# A minibinder against intraflagellar transport protein 25 homolog

The starting design is a 94-residue minibinder that lays its β-sheet against a loop-rich surface of intraflagellar transport protein 25 homolog, from Thripinae. Every structure and binding effect described here is computed rather than measured.

Target sequence: MLNETDMQDLALASHGCRISFSSCGHEDIASSQNIIDGSRSTFWTTTGLYPHSFIISFPKPINLSTITVRSYCVKNMLIEACSGNLSTGFVELKTLDMQLTDLHHQVSKVNLDSTTAHHLRFTIKDGFQEFCAIYKVEVFGTQLQHHL

Starting design: RVTVEFSDADDDDDEVPRSKTVRRLVGNNIVTLGIFLHKTPDDVILLVKLRYRDGSVEDALYTVNGEEIRFTVGNVRFRVTLDDDGDVTLEELD

Predicted structure:
């Protein structure tokens, strides 16, 4: 068992994490890369019709502890994990039913136990408005080392 | 013509974008406009997203520290303006 003091946010581009898929918002000021840039003042905005999704891919498989989603006007979100090297075979971790706040800014925390992921897929199934946003996803846990 | 009213959070603690969704009938199409105002410590960002009924979209229109965005849908010209009081308006132009 790894020590809790080794836990850190693993969903950062500076740590080799990447957005390996996003359904929209690739090349503007509201790029999907903003989800993992470590800034809470940047954001990815959705376009088109629901649903919208993105995949966060880690450089190595991780053991998940906590996922925090910072969002705007999101109503329903599905979080899925894939533990293999290829981003296929996702299984459901959690469905979030988010509430609309006074400023429409939402913080949703998911606590997990004994969950391994190489990739995480986030699917916004519906929102409170036609357009919603993700400011940041924070993923706390520890990296795992696996021999092929 | 619509005035887009945002709750003004002139608070230094957390800067949260404000948005409003506006629908307009242009010819036989419904156009959904997402108008975002985002204030950071360094910049004021005005952003407009457009979505058509069929789900097709256009690139986001934005300005950094600017006062207006102009665009056209079909034969209708639009202007989104940010004034000195922080009010955002959407207008159809002639």

Residues belong to the binder unless marked as the target's. Pro17 rests on target Phe43 and Tyr135, and Ser19 forms a backbone hydrogen bond with target Tyr72. Thr32, Phe36, Lys49 and Arg51 gather around target Phe131, while Arg23 and Arg51 form salt bridges with target Glu130. Each candidate is built from the current lead, initially this design.

## Around target Glu130 and Phe131

Do Val16→Ile, Ser19→Val and Arg51→His affect binding?

Prediction: They seem to, and binding weakens. No reliable pose emerges. Valine lacks the hydroxyl that bonds to target Tyr72 and Gln129, and histidine is unlikely to keep the salt bridge with target Glu130, but the effects cannot be separated.

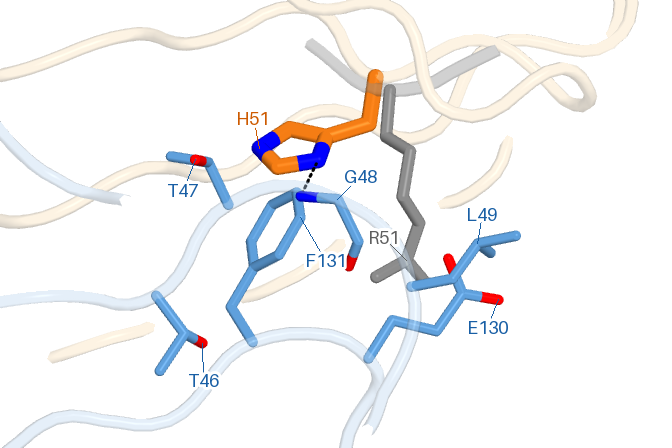
Arg51→His, with the old side chain gray, the new one orange, and target residues including Gly48, Glu130 and Phe131 blue. These views use one predicted model apiece and draw its polar contacts as dashes; the text goes by what most predictions agree on, which may be fewer bonds.

If Thr32→Val goes into the binder, is the complex more or less stable?

Prediction: About equally stable, and the swap is not kept. Valine still touches target Glu130 but leaves target Phe131. As the pose shifts, Leu47 picks up that ring, perhaps compensating.

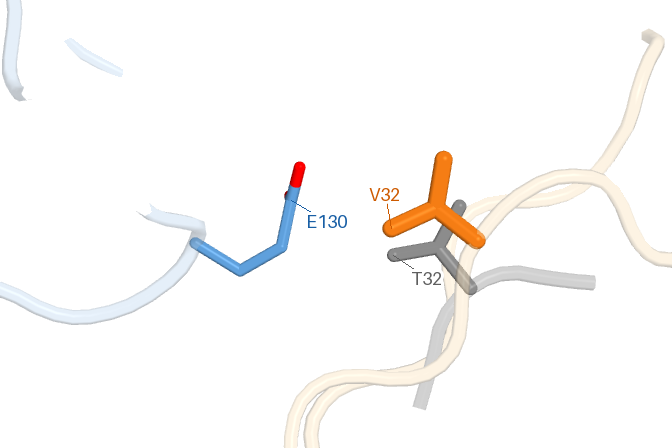
Thr32→Val beside target Glu130, with the old binder overlaid on the new pose.

Do Val16→Asn, Arg18→Lys and Leu50→Ile improve affinity?

Prediction: No, affinity is steady, and the starting design stays. Asparagine preserves the loop's contact with target His105, and the other positions hardly engage the target. The shifted pose loses the Arg51 salt bridge at no evident net cost.

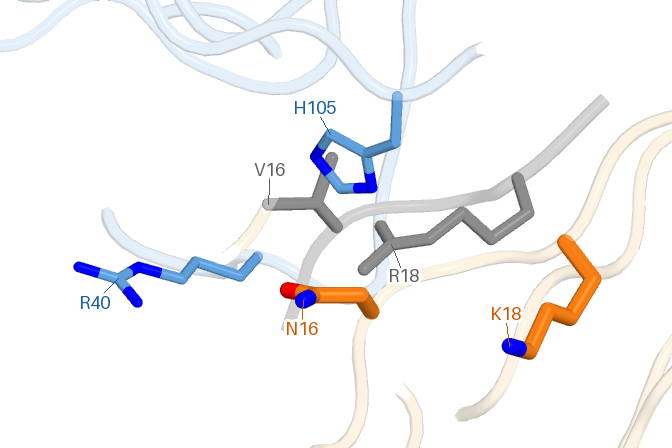
Val16→Asn and Arg18→Lys with target Arg40 and His105, the old binder overlaid on the new pose.

Is the candidate with Pro17→Glu, Thr21→Leu and Arg23→Asn an improvement over the current lead?

Prediction: No, it's a step backward, and its placement is uncertain. Possible causes include putting a charge against target Phe43 and Tyr135 and removing a salt bridge to target Glu130.

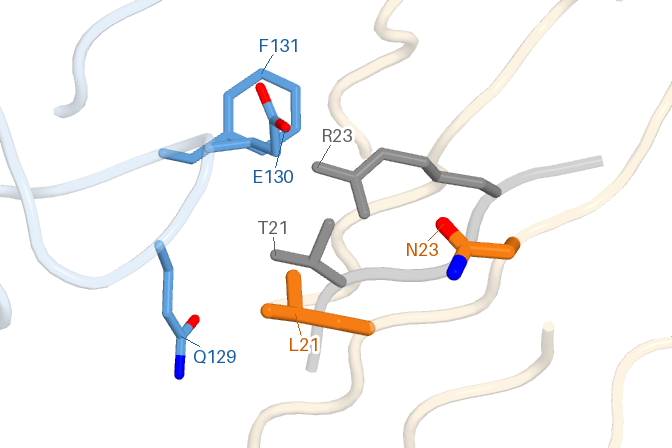
Thr21→Leu and Arg23→Asn, overlaid on the earlier pose beside target Gln129, Glu130 and Phe131.

Does Phe36→Leu tighten or loosen the modelled complex?

Prediction: It tightens the complex greatly, and this candidate becomes the current lead. The smaller side chain on strand 3 keeps target Phe131 and releases target Thr45. The binder shifts: Ser19 bonds to the backbone of target Phe131 and Val16 reaches target His104, although Arg23 loses its salt bridge. Less bulk may let the sheet settle more comfortably.

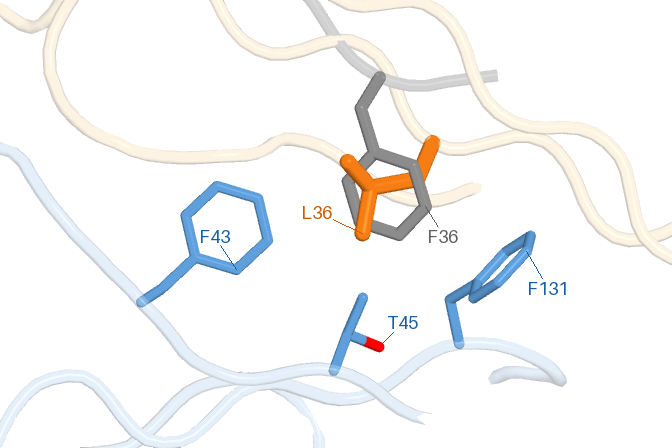
Phe36→Leu among target Phe43, Thr45 and Phe131.

How does Gly34→Ser change affinity?

Prediction: It probably lowers it. Glycine on strand 3 only grazes target Glu130 and Phe131, whereas serine presses on both. Ser19 changes hydrogen-bond partners and Thr21 loses its backbone bond to target Gln129, suggesting that the added side chain disturbs a close fit.

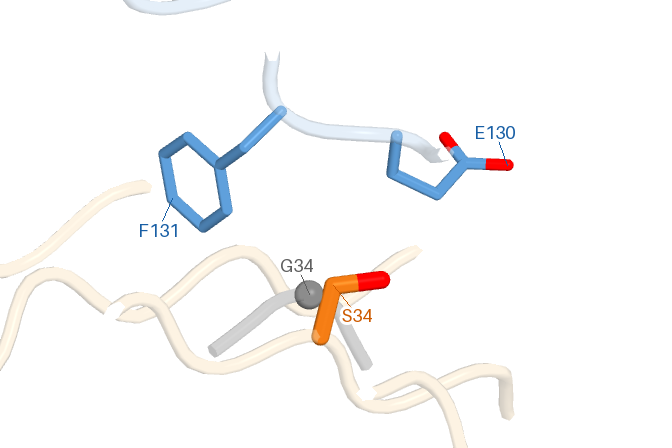
Gly34→Ser facing target Glu130 and Phe131.

## The sheet face and the target loops

Do Leu36→Ile, Leu47→Glu and Gly55→Tyr affect binding?

Prediction: They seem to, and binding weakens sharply, with no dependable pose. Leu47 lies against target His26, Ile29 and Phe131, where burying a carboxylate could be costly. Altered branching at position 36 or new bulk near target Leu49 may also contribute.

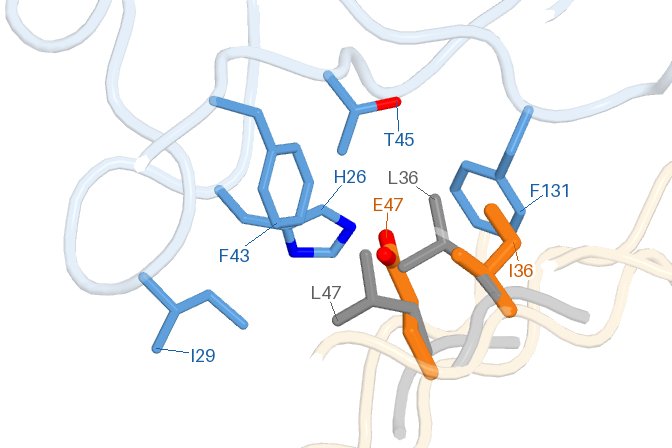
Leu47→Glu and Leu36→Ile, overlaid on the earlier pose near target His26, Ile29 and Phe131.

With Lys20→Leu, is the complex more or less stable?

Prediction: Much less stable. Lysine on strand 2 only brushes target Gln129, and leucine makes no lasting contact, so direct contacts explain little. The pose moves, however, separating Val16 from target His104 and breaking Ser19's bond to the backbone of target Phe131.

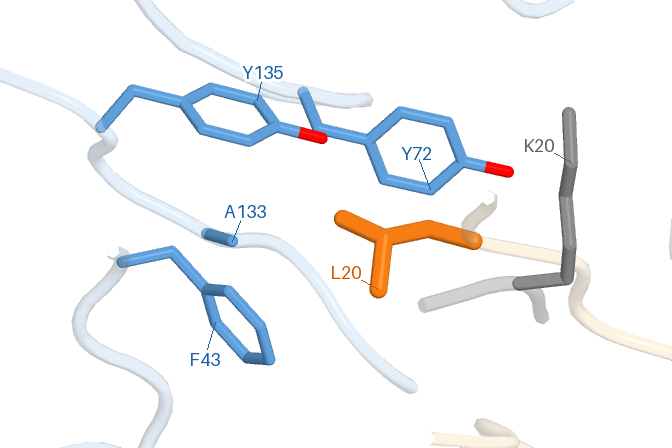
Lys20→Leu with target Phe43, Tyr72 and Tyr135, the old binder overlaid on the new pose.

Do Gly34→Thr, Leu47→Met and Val57→Leu improve affinity?

Prediction: No, affinity drops steeply, and the binder cannot be placed with confidence. Threonine may crowd target Glu130 and Phe131, as serine seems to. The other swaps also reshape side chains that meet target Ile29 and Leu49, so the cause remains open.

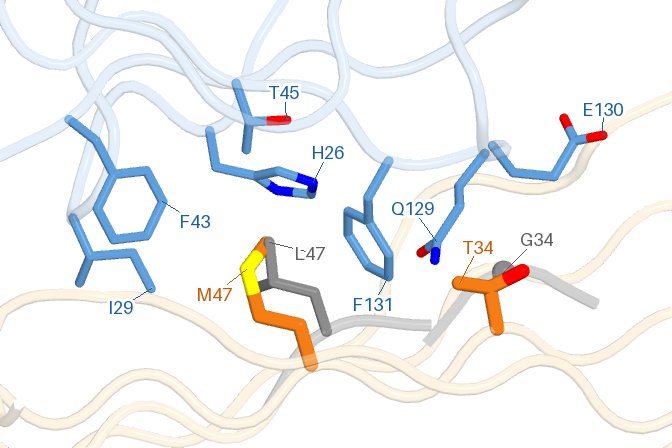
Leu47→Met and Gly34→Thr near target His26, Ile29, Glu130 and Phe131.

Is the candidate with Leu47→Tyr, Leu50→Gln and Ile69→Glu an improvement over the current lead?

Prediction: Yes, an improvement, and all three swaps carry forward. Tyrosine on strand 4 keeps target His26 and Phe131, gives up target Ile29, and extends to target Ala30, Phe43 and Thr45. Its broad ring plausibly suits this partly aromatic, partly polar patch. Positions 50 and 69 make no persistent target contact, though they could help indirectly.

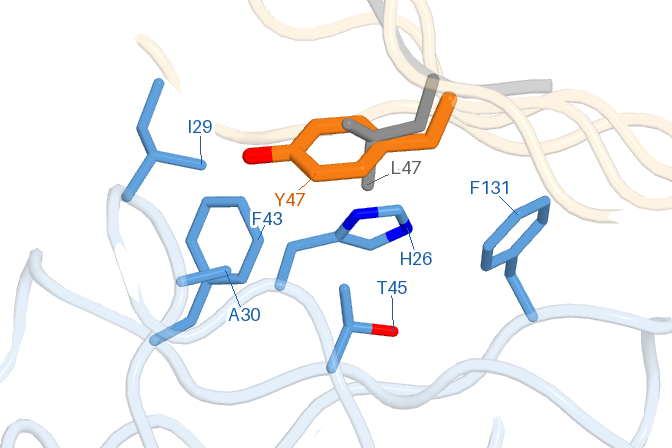
Leu47→Tyr among target His26, Ile29, Ala30, Phe43, Thr45 and Phe131.

## Along target Thr46 to Leu49

Do Ile45→Met, Lys49→Phe and Val57→Ala tighten or loosen the modelled complex?

Prediction: They loosen it greatly, leaving no clear pose. Lys49 donates hydrogen bonds to the backbone of target Thr46, Gly48 and Glu130, which phenylalanine cannot do. Altered packing against target Ile29 and Leu49 may add to the loss.

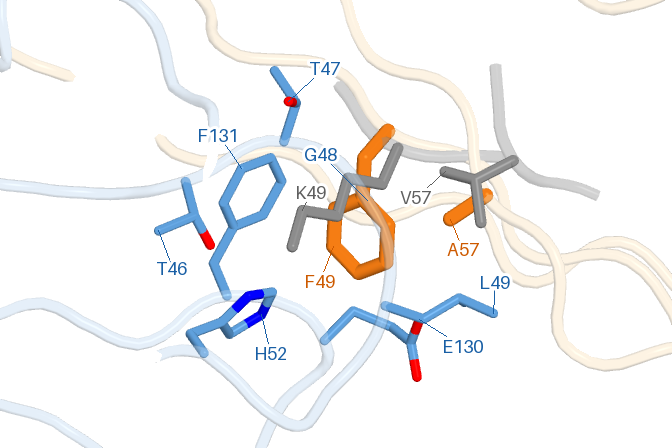
Lys49→Phe and Val57→Ala, overlaid on the earlier pose beside target Thr46, Gly48, Leu49 and Glu130.

How do Thr32→Asn, Lys49→Thr and Val57→Gln change affinity?

Prediction: They probably lower it substantially, and no convincing pose forms. Threonine is polar but likely too short to reach lysine's backbone partners. Thr32's packing on target Glu130 and Val57's on target Gly48 and Leu49 are also at stake.

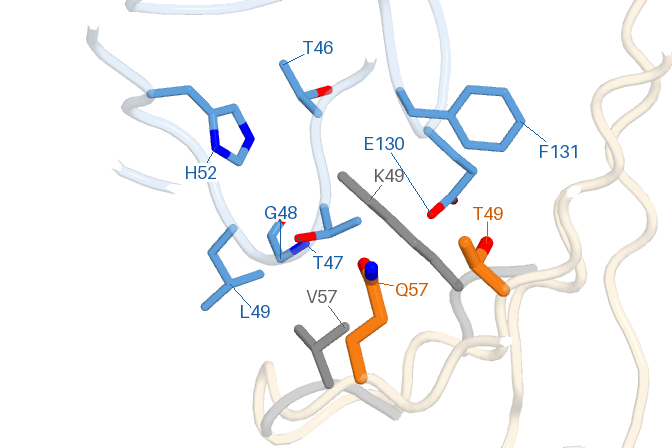
Lys49→Thr and Val57→Gln near target Thr46, Gly48, Leu49 and Glu130.

## Target Phe43, Tyr72 and the surrounding loops

Does Ser19→Phe affect binding?

Prediction: It seems to, and binding weakens severely. Serine sits against target Tyr72 and Gln129, its backbone bonded to the former. A large ring probably cannot fit so close, although there is no trustworthy pose to confirm a clash.

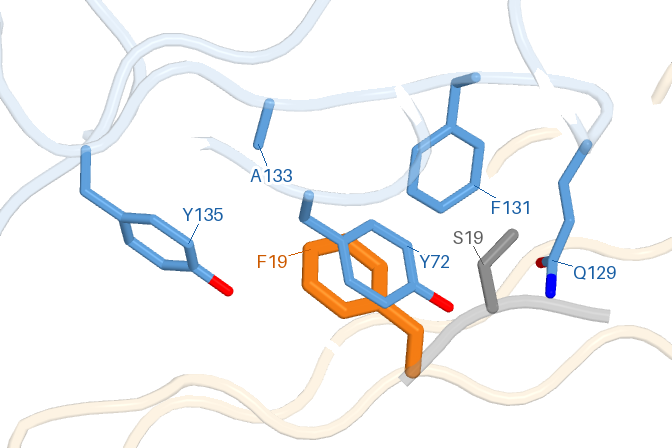
Ser19→Phe beside target Tyr72, Gln129 and Phe131.

If His38→Phe goes into the binder, is the complex more or less stable?

Prediction: Much less stable. Phenylalanine on strand 3 keeps histidine's contact with target Phe43 and adds target Ile29. Yet Leu36 loses target Phe43, and Val16 and Arg18 leave target His104, so the local gain may come at the expense of the wider fit.

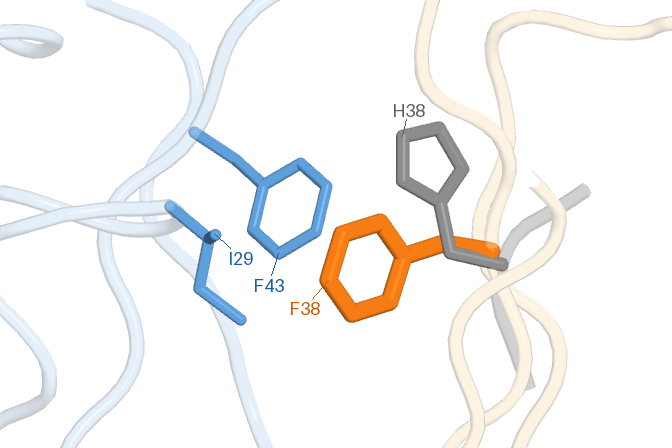
His38→Phe next to target Ile29 and Phe43.

Do Pro17→Leu, Leu36→Lys and Val57→Asp improve affinity?

Prediction: No, affinity drops sharply, and the pose is unresolved. In the current lead, Leu36 nestles among target Phe43, Thr45, Tyr72 and Phe131, probably a poor home for a charge. The other swaps also replace nonpolar packing residues and may share the blame.

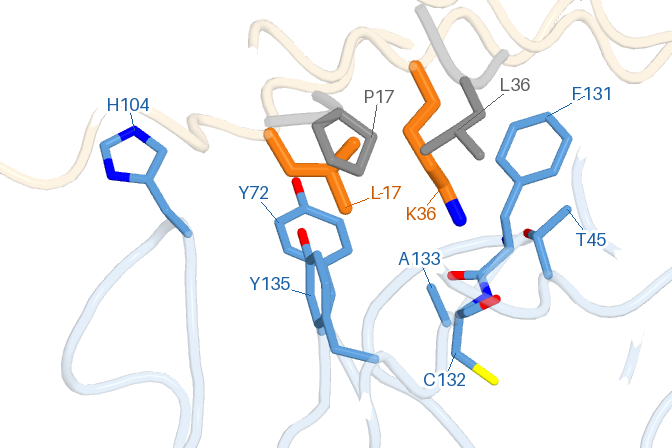
Leu36→Lys and Pro17→Leu with target Thr45, Tyr72, Phe131 and Tyr135.

Is the candidate with Pro17→Ile, Arg18→Val and Gly34→Ser an improvement over the current lead?

Prediction: No, it's a step backward. Isoleucine retains proline's aromatic partners and adds target Tyr72, but valine loses arginine's contact with target His104. Ser34 again presses on target Glu130 and Phe131 while Thr21 loses hydrogen bonds, echoing that swap's behavior alone.

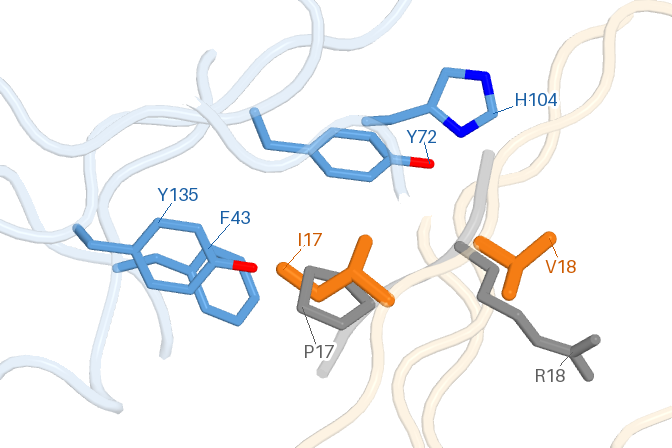
Pro17→Ile and Arg18→Val near target Phe43, Tyr72, His104 and Tyr135.

Do Val16→Ile, Pro17→Ser and Tyr47→Leu tighten or loosen the modelled complex?

Prediction: They loosen it greatly. Position 16 trades target His104 for target Tyr72, and serine abandons target Phe43 and Tyr135. Leucine regains target Ile29 but lacks tyrosine's reach to target Ala30, Phe43 and Thr45. Reduced coverage of the aromatic patch is a plausible cause.

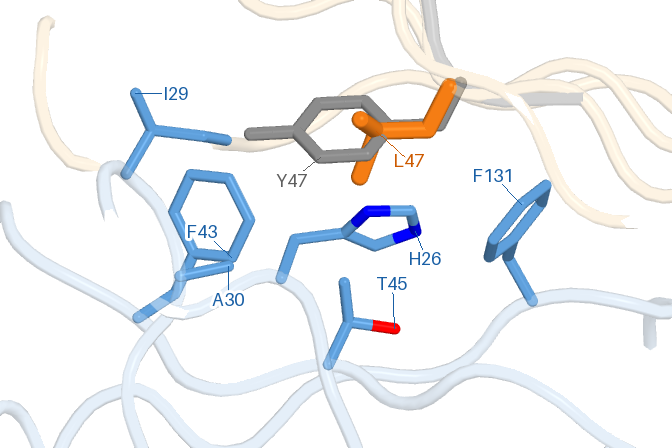
Tyr47→Leu among target His26, Ile29, Ala30, Phe43, Thr45 and Phe131.

How do Arg18→Gly, Gly34→Val and Asp59→Ala change affinity?

Prediction: They probably lower it by a wide margin, with no settled pose. Glycine removes the side chain touching target His104, valine adds bulk by target Phe131, and alanine cannot reproduce Asp59's hydrogen bond to the backbone of target Gly48. Any of these could matter.

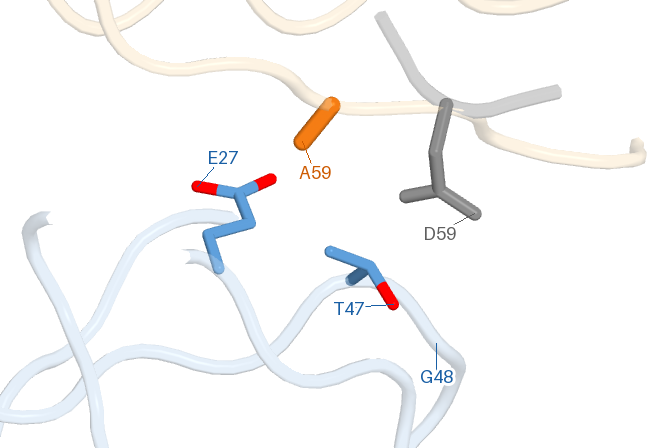
Asp59→Ala beside target Glu27, Thr47 and Gly48.

## The whole interface

The best design carries Phe36→Leu, Leu47→Tyr, Leu50→Gln and Ile69→Glu. It is predicted to bind far better than the starting design, and its interface is modelled with confidence.

Final design: RVTVEFSDADDDDDEVPRSKTVRRLVGNNIVTLGILLHKTPDDVILYVKQRYRDGSVEDALYTVNGEEERFTVGNVRFRVTLDDDGDVTLEELD

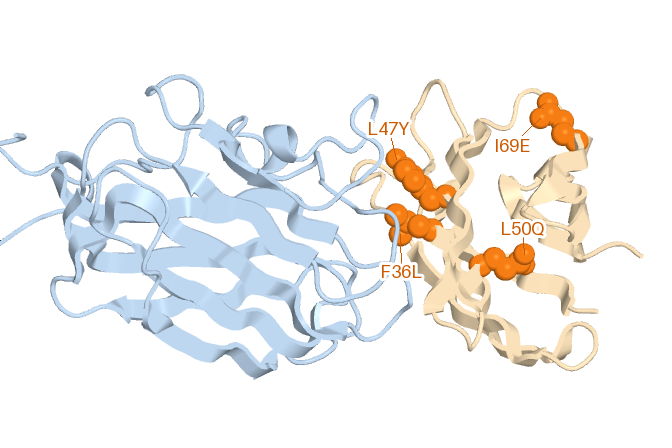
The final complex, with the target pale blue, the binder pale orange, and side chains that differ from the start as orange spheres.

The predictions favor a sheet that fits closely over target Phe43 and Phe131. Leucine suits position 36 better than phenylalanine, the only gain traced to a single swap. Glycine is preferred to serine at 34, and serine at 19 and histidine at 38 are both preferred to phenylalanine. Lys20 is worth keeping despite its scant contact, as is the strand 2 hydrogen bonding to target Tyr72 and Gln129.

Grouped swaps point more tentatively to a broad tyrosine ring at 47, a long lysine at 49 to reach target backbone carbonyls, and compact nonpolar packing from Pro17 and Val57. The predictions disfavor bulk at 19 and 34, and probably charge at 36 and 47. An extra local contact is best avoided when it disrupts packing or hydrogen bonds elsewhere on the sheet.